Stepwise changes to a minibinder against phosphatase NudJ

The target was phosphatase NudJ from unclassified Actinomycetota: MDGVDDARADLVPHGGDAAASAPPSGHTPTIRVAGLLIHEETILMVEQGRGEERYWLLPGGGVLFGETLADALKRELQEELGLRVGVQQLVGIVESISPDPDYAKHVVHLIFAISAPVEALPEPRDEKVLAARFLTELELRSADVRPPVAEFLAACTREMPSAPHYLGRRW

The starting design was a 63-residue minibinder: MRRYYVPFQSPSGKPVTLTLEFPEDSDGELSEEEERAILEEFRKYGAPDAEEMLEIIKEELRR

Predicted complex (target, then binder):
């Protein structure tokens, strides 16, 4: 029984007509910006964990109310890695929508090419970031990359797409 | 030597990395000639944000 749909439908009547439905309760999609920094056919990735789970993702984070996408990305890279970046073109869009009813997650990921002067390997500055490394194509393909777009990222090490790619839902 | 790697995308979409080296005691105060030479290197490879990258490097050198 899906009581959520019934409750939402009951909660949003409209004036002269009863066709309105309630918005979904509890959760809304979020927007995450991510930076794609390619150096010598490797990509800057960060490692994060949840419990004993470990995984790799592009550095970045959630967009706050009132921020542009570029400003959010600059802020997150400075916060996570102390890295000052230039934000270039949008290269990819991917949707992470959890199929697990016990783990609600709905994130639209926006992947931007970035540039940054890098003197040494960036060190994590945020406790959630366990490591920062430049990963090769082989390492990307064998790692737990989230969202699972390792093939797209590997292709970018050789040539960025000329227009942003909509990669669809990836979980 | 202080060495900066600056990866970016060329206009053709190919990744490029420039390597810039500075004396250990550089304070980011570059002559006009030095700045011009650096910008020319970025532009030679089609960097879209050459001036922004140079300014970031100058700020990093001051640290």
């Amino acid at each position: 029984m899906d009581g959520v749909d019934d409750a939402r439908a009951d909660l949003v009547p409209h004036g002269g007509d009863a066709a309105a439905s309630a918005p979904p309760s509890g959760h809304t999609p979020t927007i995450r910006v991510a930076g794609l920094l390619i150096h010598e056919e490797t990509i800057l990735m960060v490692e994060q964990g949840r419990g004993e789970e470990r995984y790799w993702l592009l550095p970045g984070g959630g967009v706050l109310f009132g921020e542009t996408l570029a400003d959010a990305l600059k802020r997150e890279l400075q916060e996570e890695l102390g890295l000052r970046v230039g934000v270039q073109q949008l290269v990819g869009i991917v949707e992470s929508i959890s199929p697990d009813p016990d783990y609600a997650k709905h994130v639209v990921h926006l992947i931007f090419a970035i540039s940054a002067p890098v003197e040494a390997l960036p060190e994590p500055r945020d406790e959630k970031v366990l490591a920062a490394r430049f990963l090769t194509e082989l390492e990307l393909r064998s790692a737990d990359v989230r969202p699972p777009v390792a093939e797209f990222l590997a292709a970018c090490t050789r040539e960025m797409p000329s227009a942003p790619h909509y990669l669809g839902r990836r979980w | 030597m202080r060495r900066y790697y600056v990866p970016f995308q060329s206009p053709s979409g190919k990744p490029v990395t420039l390597t810039l080296e500075f004396p250990e005691d550089s304070d980011g105060e570059l002559s006009e000639e030095e700045e011009r030479a650096i910008l020319e290197e970025f532009r030679k490879y089609g960097a879209p944000d050459a001036e922004e990258m140079l300014e970031i490097i100058k700020e990093e050198l001051r640290r």

The site took in the target's strand residues Leu37 to His39, Gln88, Ala113 to Val118 and Phe134, with Lys74, Arg84, Glu119 and Cys156 to Met160 around them. The binder met it with two strands and its second helix. Every structure and outcome here was computed, and none was measured.

After the first step, p.Arg2Glu, p.Arg3Asn and p.Asp49Glu, the interface was predicted to be less stable. The binder's Arg2 had formed a salt bridge with the target's Glu119, Arg3 had grazed that region, and Asp49 had hydrogen-bonded to the target's Ser115. The variant could not be placed reliably. Charge repulsion from Glu119 was one possible cause, but no change was isolated.

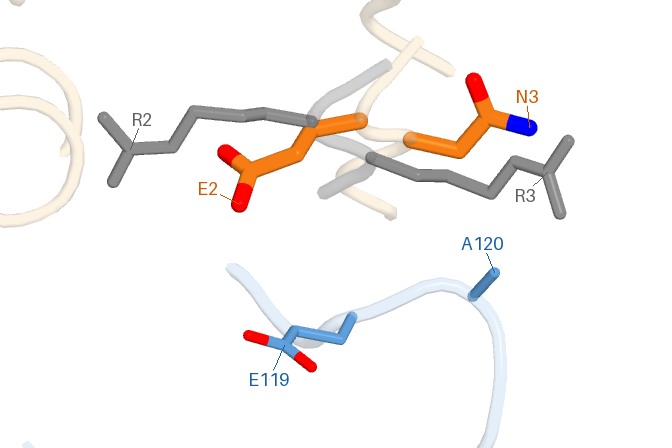
The changes p.Arg2Glu and p.Arg3Asn near the target's Glu119 and Ala120, with old side chains gray, new ones orange and target residues blue. Each close-up shows one of several predicted models, with close polar atoms joined by dashes; a bond that most other predictions lack is treated as absent in the text.

With p.Lys14Glu, p.Pro15Leu and p.Glu60Thr, predicted binding was about level, and the starting design stayed. The binder's Leu15 still touched the target's Ile38 but no longer Arg158, position 14 lost a marginal contact, and Thr60 gave up the salt bridge to the target's Arg84. These losses evidently mattered little or were offset.

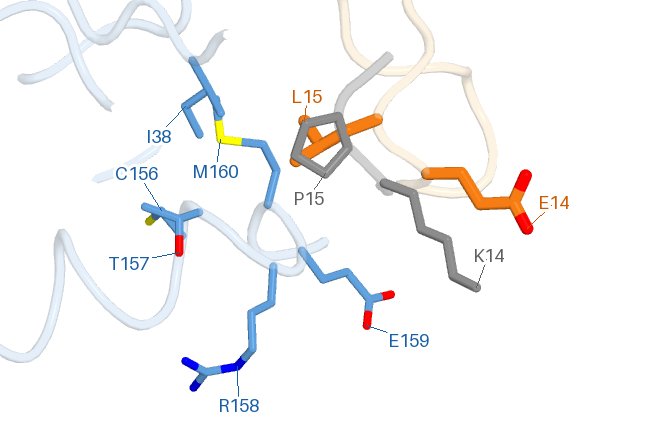
The changes p.Pro15Leu and p.Lys14Glu by the target's Ile38 and Cys156 to Met160.

The changes p.Arg3Ser, p.Val6His and p.Pro48Ile weakened predicted binding. The binder's Val6 had rested against the target's Pro117 and its Pro48 against Gln88, while Arg3 was peripheral. With no dependable model of the new complex, the cause stayed open.

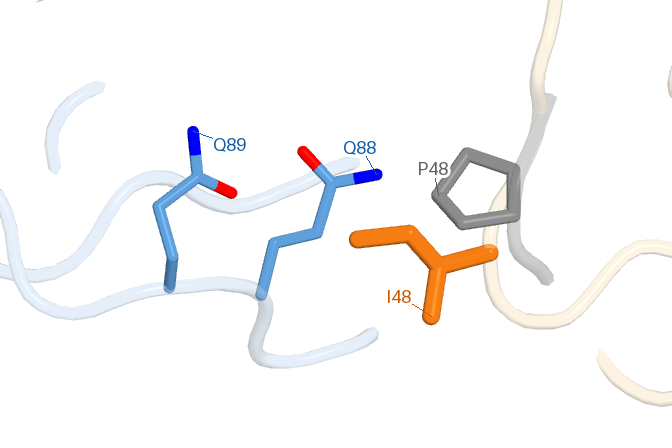
The change p.Pro48Ile by the target's Gln88 and Gln89, with the variant laid onto the earlier pose.

Following p.Pro7Leu and p.Glu60Met, the binder was expected to hold far more tightly, and this became the working design. Its Pro7 had touched the target's Leu37, Ile38 and His39. Leu7 lay against Leu37, His39, Val118 and Phe134 and made a backbone hydrogen bond with Ala116. Leucine offers an amide hydrogen that proline lacks, which may have helped the strands pair. The binder's Met60 traded the Arg84 salt bridge for nonpolar contact with the target's Pro117 and Val118, and its Phe8 settled against Ser115. Either change could have contributed.

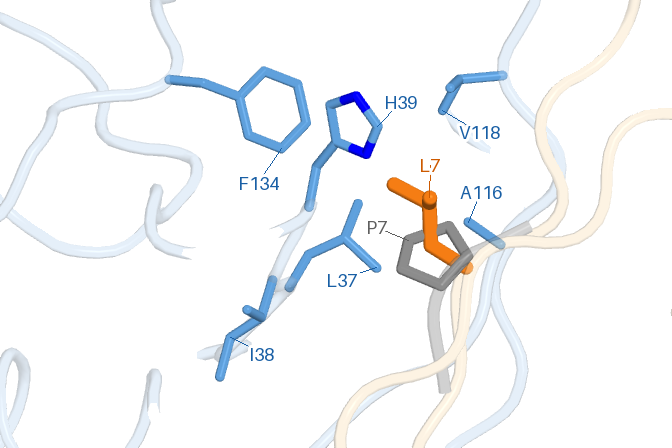
The change p.Pro7Leu among the target's Leu37, His39, Ala116, Val118 and Phe134.

The modelled interface was less stable after p.Tyr4Gly, p.Leu7Trp and p.Gln9Trp. The binder's Trp7 kept the leucine's partners, and Trp9 spread onto the target's Leu36, Ile38, Ala113 and Cys156, but Gly4 lost the tyrosine's contact with Glu119. Touching more of the target was not enough.

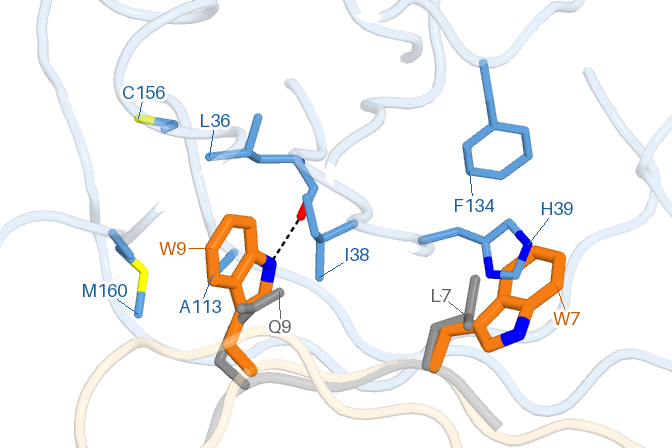
The changes p.Leu7Trp and p.Gln9Trp among the target's Leu36, Ile38, His39, Phe134 and Met160.

On its own, p.Tyr4Gly also gave a likely looser binder. Glycine only brushed the target's Val118 and Glu119, and its flexibility probably suited the strand poorly. This change might therefore have explained the previous result without any fault in the tryptophans.

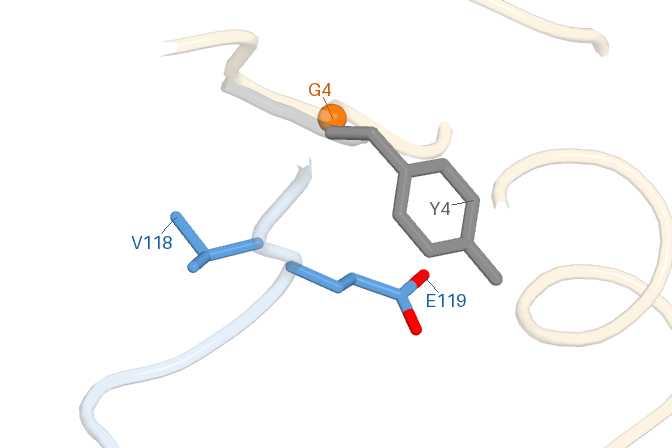
The change p.Tyr4Gly beside the target's Val118 and Glu119.

The predicted effect of p.Leu7Val was to weaken binding. Valine kept the backbone bond to the target's Ala116 and the contacts with Leu37 and His39, but lost Val118 and Phe134. Side-chain reach apparently mattered here as well as backbone pairing.

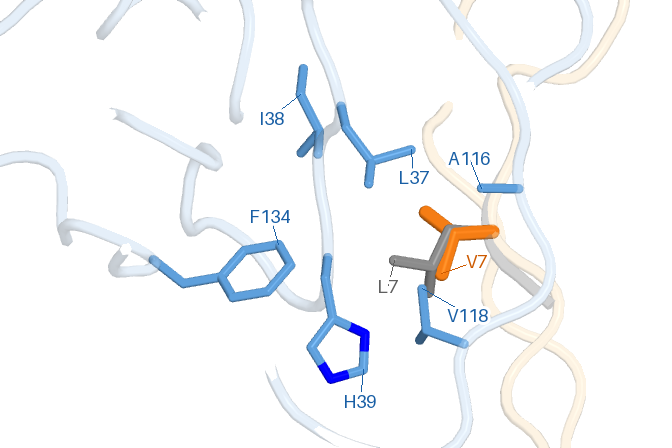
The change p.Leu7Val among the target's Leu37, His39, Val118 and Phe134.

Following p.Phe8Arg, the binder was expected to hold less tightly. Arginine touched the target's Ser115 as phenylalanine had, but the binder's Leu7 lost contact with Phe134. The ring may have helped seat this stretch of strand in a way a flexible, charged side chain could not.

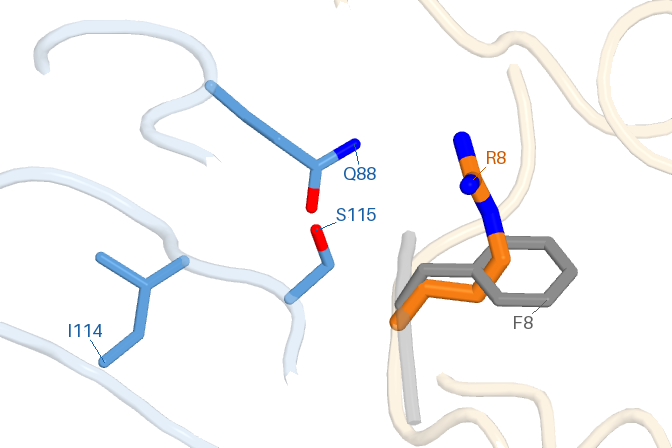
The change p.Phe8Arg near the target's Gln88, Ile114 and Ser115.

After p.Pro15Ile and p.Met53Glu, the interface was predicted to be far less stable, and no reliable arrangement emerged. The binder's Pro15 had touched the target's Ile38 and its Met53 the target's Ser115. Burying a carboxylate in place of methionine could have been costly, though the isoleucine could not be cleared.

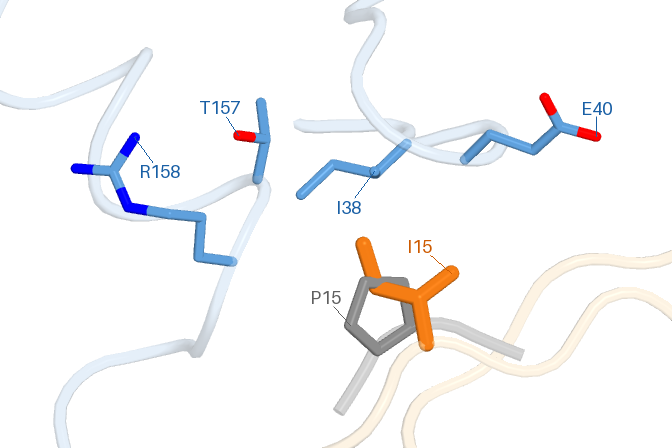
The change p.Pro15Ile near the target's Ile38, Thr157 and Arg158, with the variant laid onto the earlier pose.

The single change p.Pro15Asn gave a far tighter binder in the prediction and entered the working design. Asparagine kept the contact with the target's Ile38 and added hydrogen bonds to the backbone of Cys156 and Thr157. Its amide probably satisfied exposed carbonyls at the end of that helix, which neither proline nor the leucine and isoleucine side chains tried earlier could do.

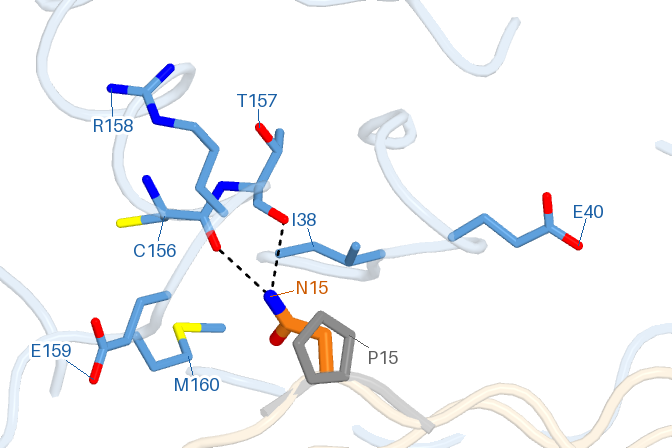
The change p.Pro15Asn beside the target's Ile38, Cys156 and Thr157.

Together, p.Arg3Gly, p.Leu7Ala and p.Gln9Leu weakened predicted binding. The binder's Ala7 kept its backbone bond but lost the target's His39, Val118 and Phe134. Leu9 gained contact with the target's Gln89 and Ala113, and position 3 stayed marginal. Given the valine result, the shortened side chain at 7 was the likeliest cause.

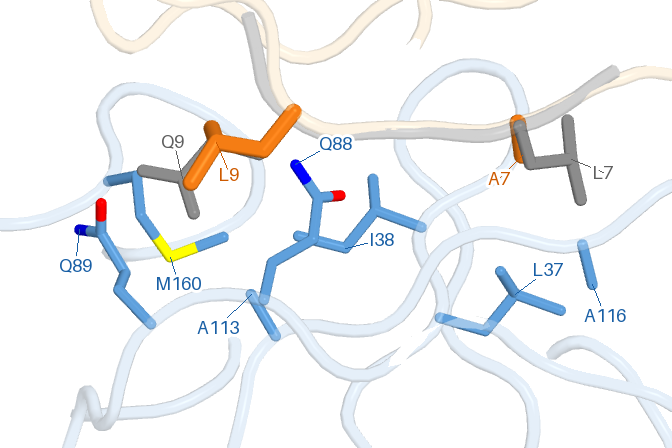
The changes p.Leu7Ala and p.Gln9Leu near the target's Leu37, Gln88, Ala113 and Met160.

Following p.Leu7Ile, p.Phe8Val and p.Gln9Lys, binding was expected to be far weaker. The old residues had held the target's Leu37 and Phe134 patch, Ser115, and Gln88 and Met160, respectively. The variant found no convincing placement, so the blame could not be divided.

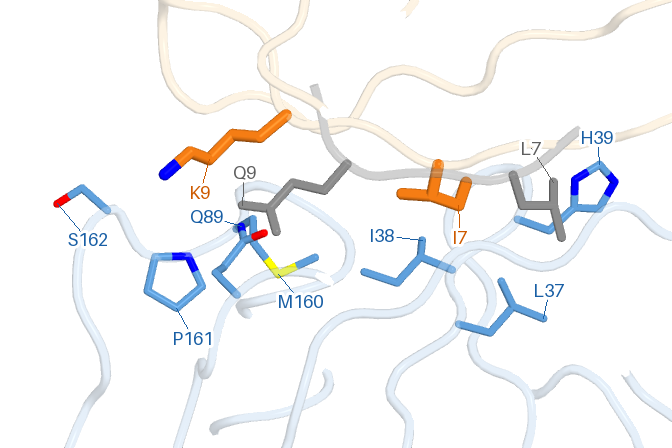
The changes p.Leu7Ile and p.Gln9Lys near the target's Leu37, His39, Gln89 and Met160.

The computed interface was far less stable after p.Val6Ile, p.Met53Gln and p.Ile57Lys. The binder's Met53 and Ile57 had both leaned on the target's Pro117, which Val6 only skimmed. The new complex was too uncertain to read, but polar side chains plausibly made a poor cover for that proline ring.

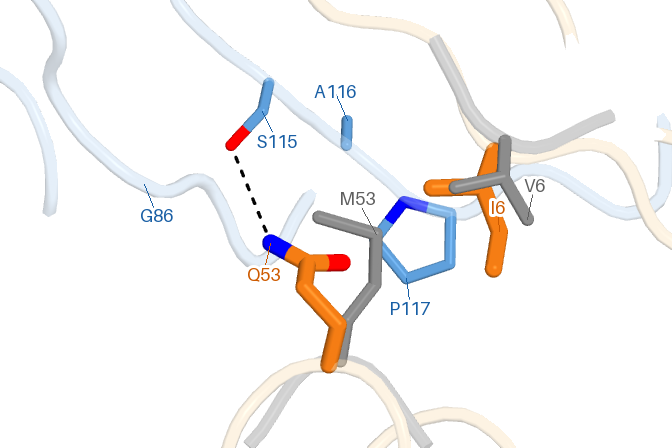
The changes p.Met53Gln and p.Val6Ile near the target's Ser115, Ala116 and Pro117.

With p.Gln9Pro, p.Pro11Asp and p.Ala50Pro, the binder was likely tighter, and all three were carried forward. Its Pro9 lost a backbone hydrogen bond to the target's Gln88 but nestled against Gln88 and Met160. Positions 11 and 50 had no lasting target contact before or after. Elsewhere, the binder's Glu52 regained a salt bridge with the target's Lys74, and its Met53 reached Ala116. The new prolines may have stiffened a favorable shape, though none of the changes was tested alone.

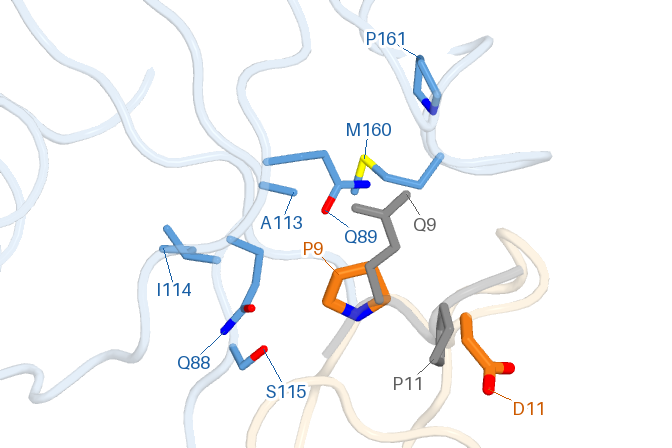
The changes p.Gln9Pro and p.Pro11Asp, with the target's Gln88, Ser115 and Met160.

The changes p.Tyr4Trp, p.Thr17His and p.Ile56Asn greatly weakened predicted binding. The binder's Trp4 touched more of the target, but His17 lost threonine's hydrogen bond to the target's His39, and Asn56 lost contact with Val85. The binder's Met53 also left the target's Ala116 and Pro117, and its Glu59 lost the Arg84 salt bridge, suggesting a less well seated helix.

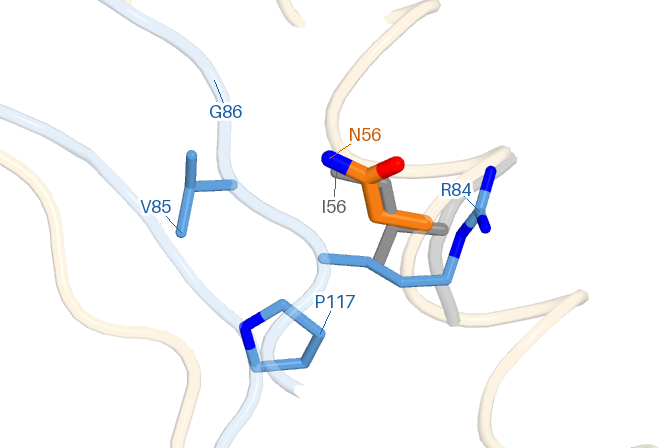
The change p.Ile56Asn by the target's Arg84, Val85 and Pro117.

Following p.Phe8Leu alone, the binder was expected to hold far less tightly and could no longer be positioned with confidence. The ring's modest contact with the target's Ser115 did not explain so large a loss. Since arginine had also fared poorly, aromatic shape seemed to matter beyond hydrophobicity.

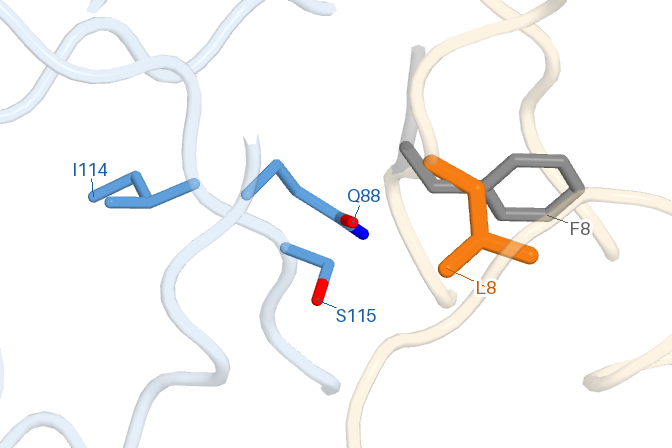
The change p.Phe8Leu near the target's Gln88, Ile114 and Ser115.

After p.Arg3Val, the modelled interface was about as stable as before, and the change was not kept. Both side chains only grazed the target's Val118 and Glu119, so there was probably little to gain or lose.

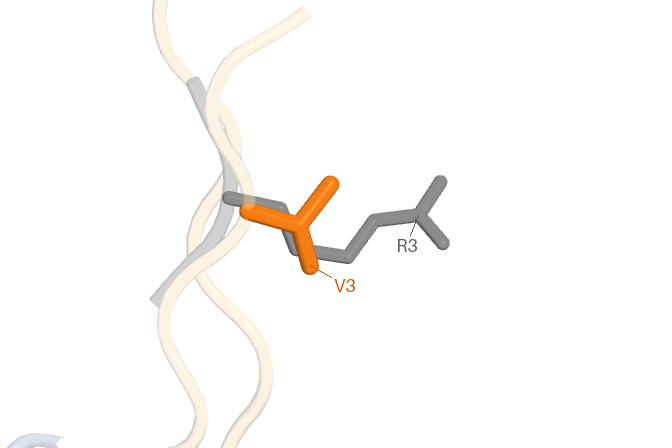
The change p.Arg3Val, with no target residue close enough to be drawn.

The combination of p.Tyr5His, p.Val6Ala and p.Asn15Asp gave a far looser binder in the prediction. The binder's His5 kept the backbone bond to the target's Val118 but lost the side-chain contact, and position 6 remained marginal. Asp15 lost the bonds to the target's Cys156 and Thr157, as expected if a donor was needed, although its share of the loss was not isolated.

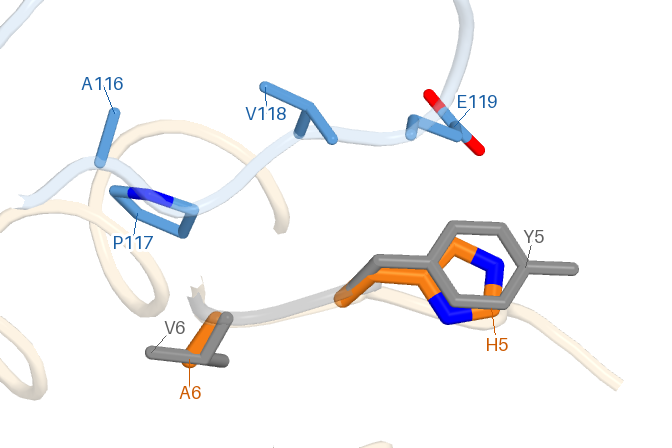
The changes p.Tyr5His and p.Val6Ala along the target's Ala116 to Glu119.

The change p.Arg2Lys left predicted binding essentially as it was and was not adopted. By now the binder's Arg2 only brushed the target's Glu119, and lysine made no lasting contact.

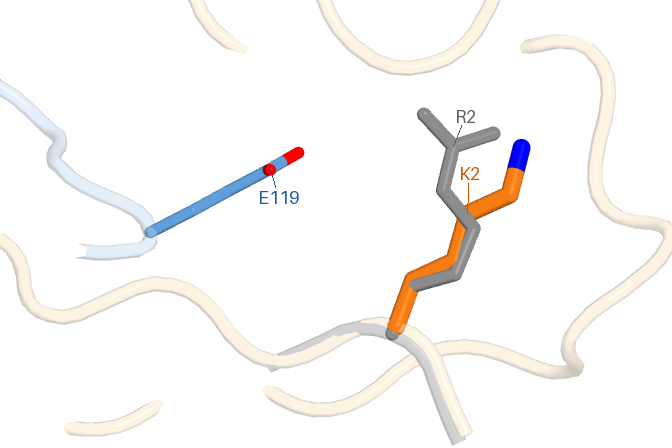
The change p.Arg2Lys near the target's Glu119.

The best design overall carried p.Pro7Leu, p.Gln9Pro, p.Pro11Asp, p.Pro15Asn, p.Ala50Pro and p.Glu60Met. It had a confidently modelled interface and was predicted to bind far better than the start: MRRYYVLFPSDSGKNVTLTLEFPEDSDGELSEEEERAILEEFRKYGAPDPEEMLEIIKEMLRR

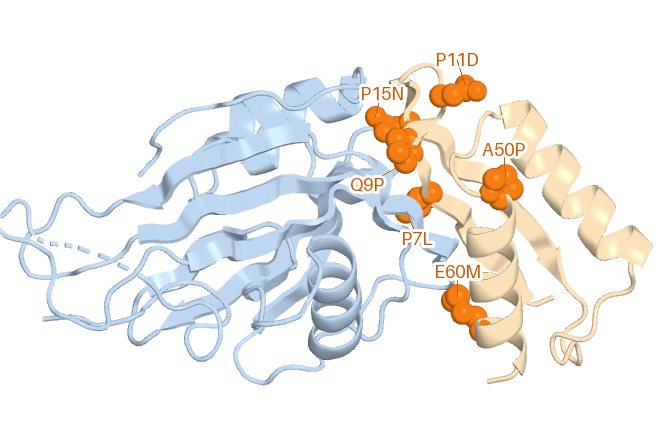
The whole final complex, with the target pale blue, the binder pale orange and side chains differing from the start as orange spheres.

For this target, the predictions favored a binder strand pairing with the target's Ala116 and Val118 through positions 7 and 5. They favored leucine at 7, long enough to reach the target's Phe134, phenylalanine at 8 and tyrosine at 4. At 15 they favored asparagine, apparently as a donor to the backbone of the target's Cys156 and Thr157. Less certainly, because the evidence came from combined changes, they favored Tyr5, Pro9 and Thr17 on the binder's strands, and nonpolar residues at 53, 56, 57 and 60 over the target's Pro117, flanked by salt bridges from Glu52 to the target's Lys74 and Glu59 to its Arg84. The binder's positions 2 and 3 tolerated lysine and valine, respectively. The predictions argued against glycine at 4, short side chains at 7 and loss of the ring at 8, and probably against an acid at 15 or polar residues on the helix's nonpolar face.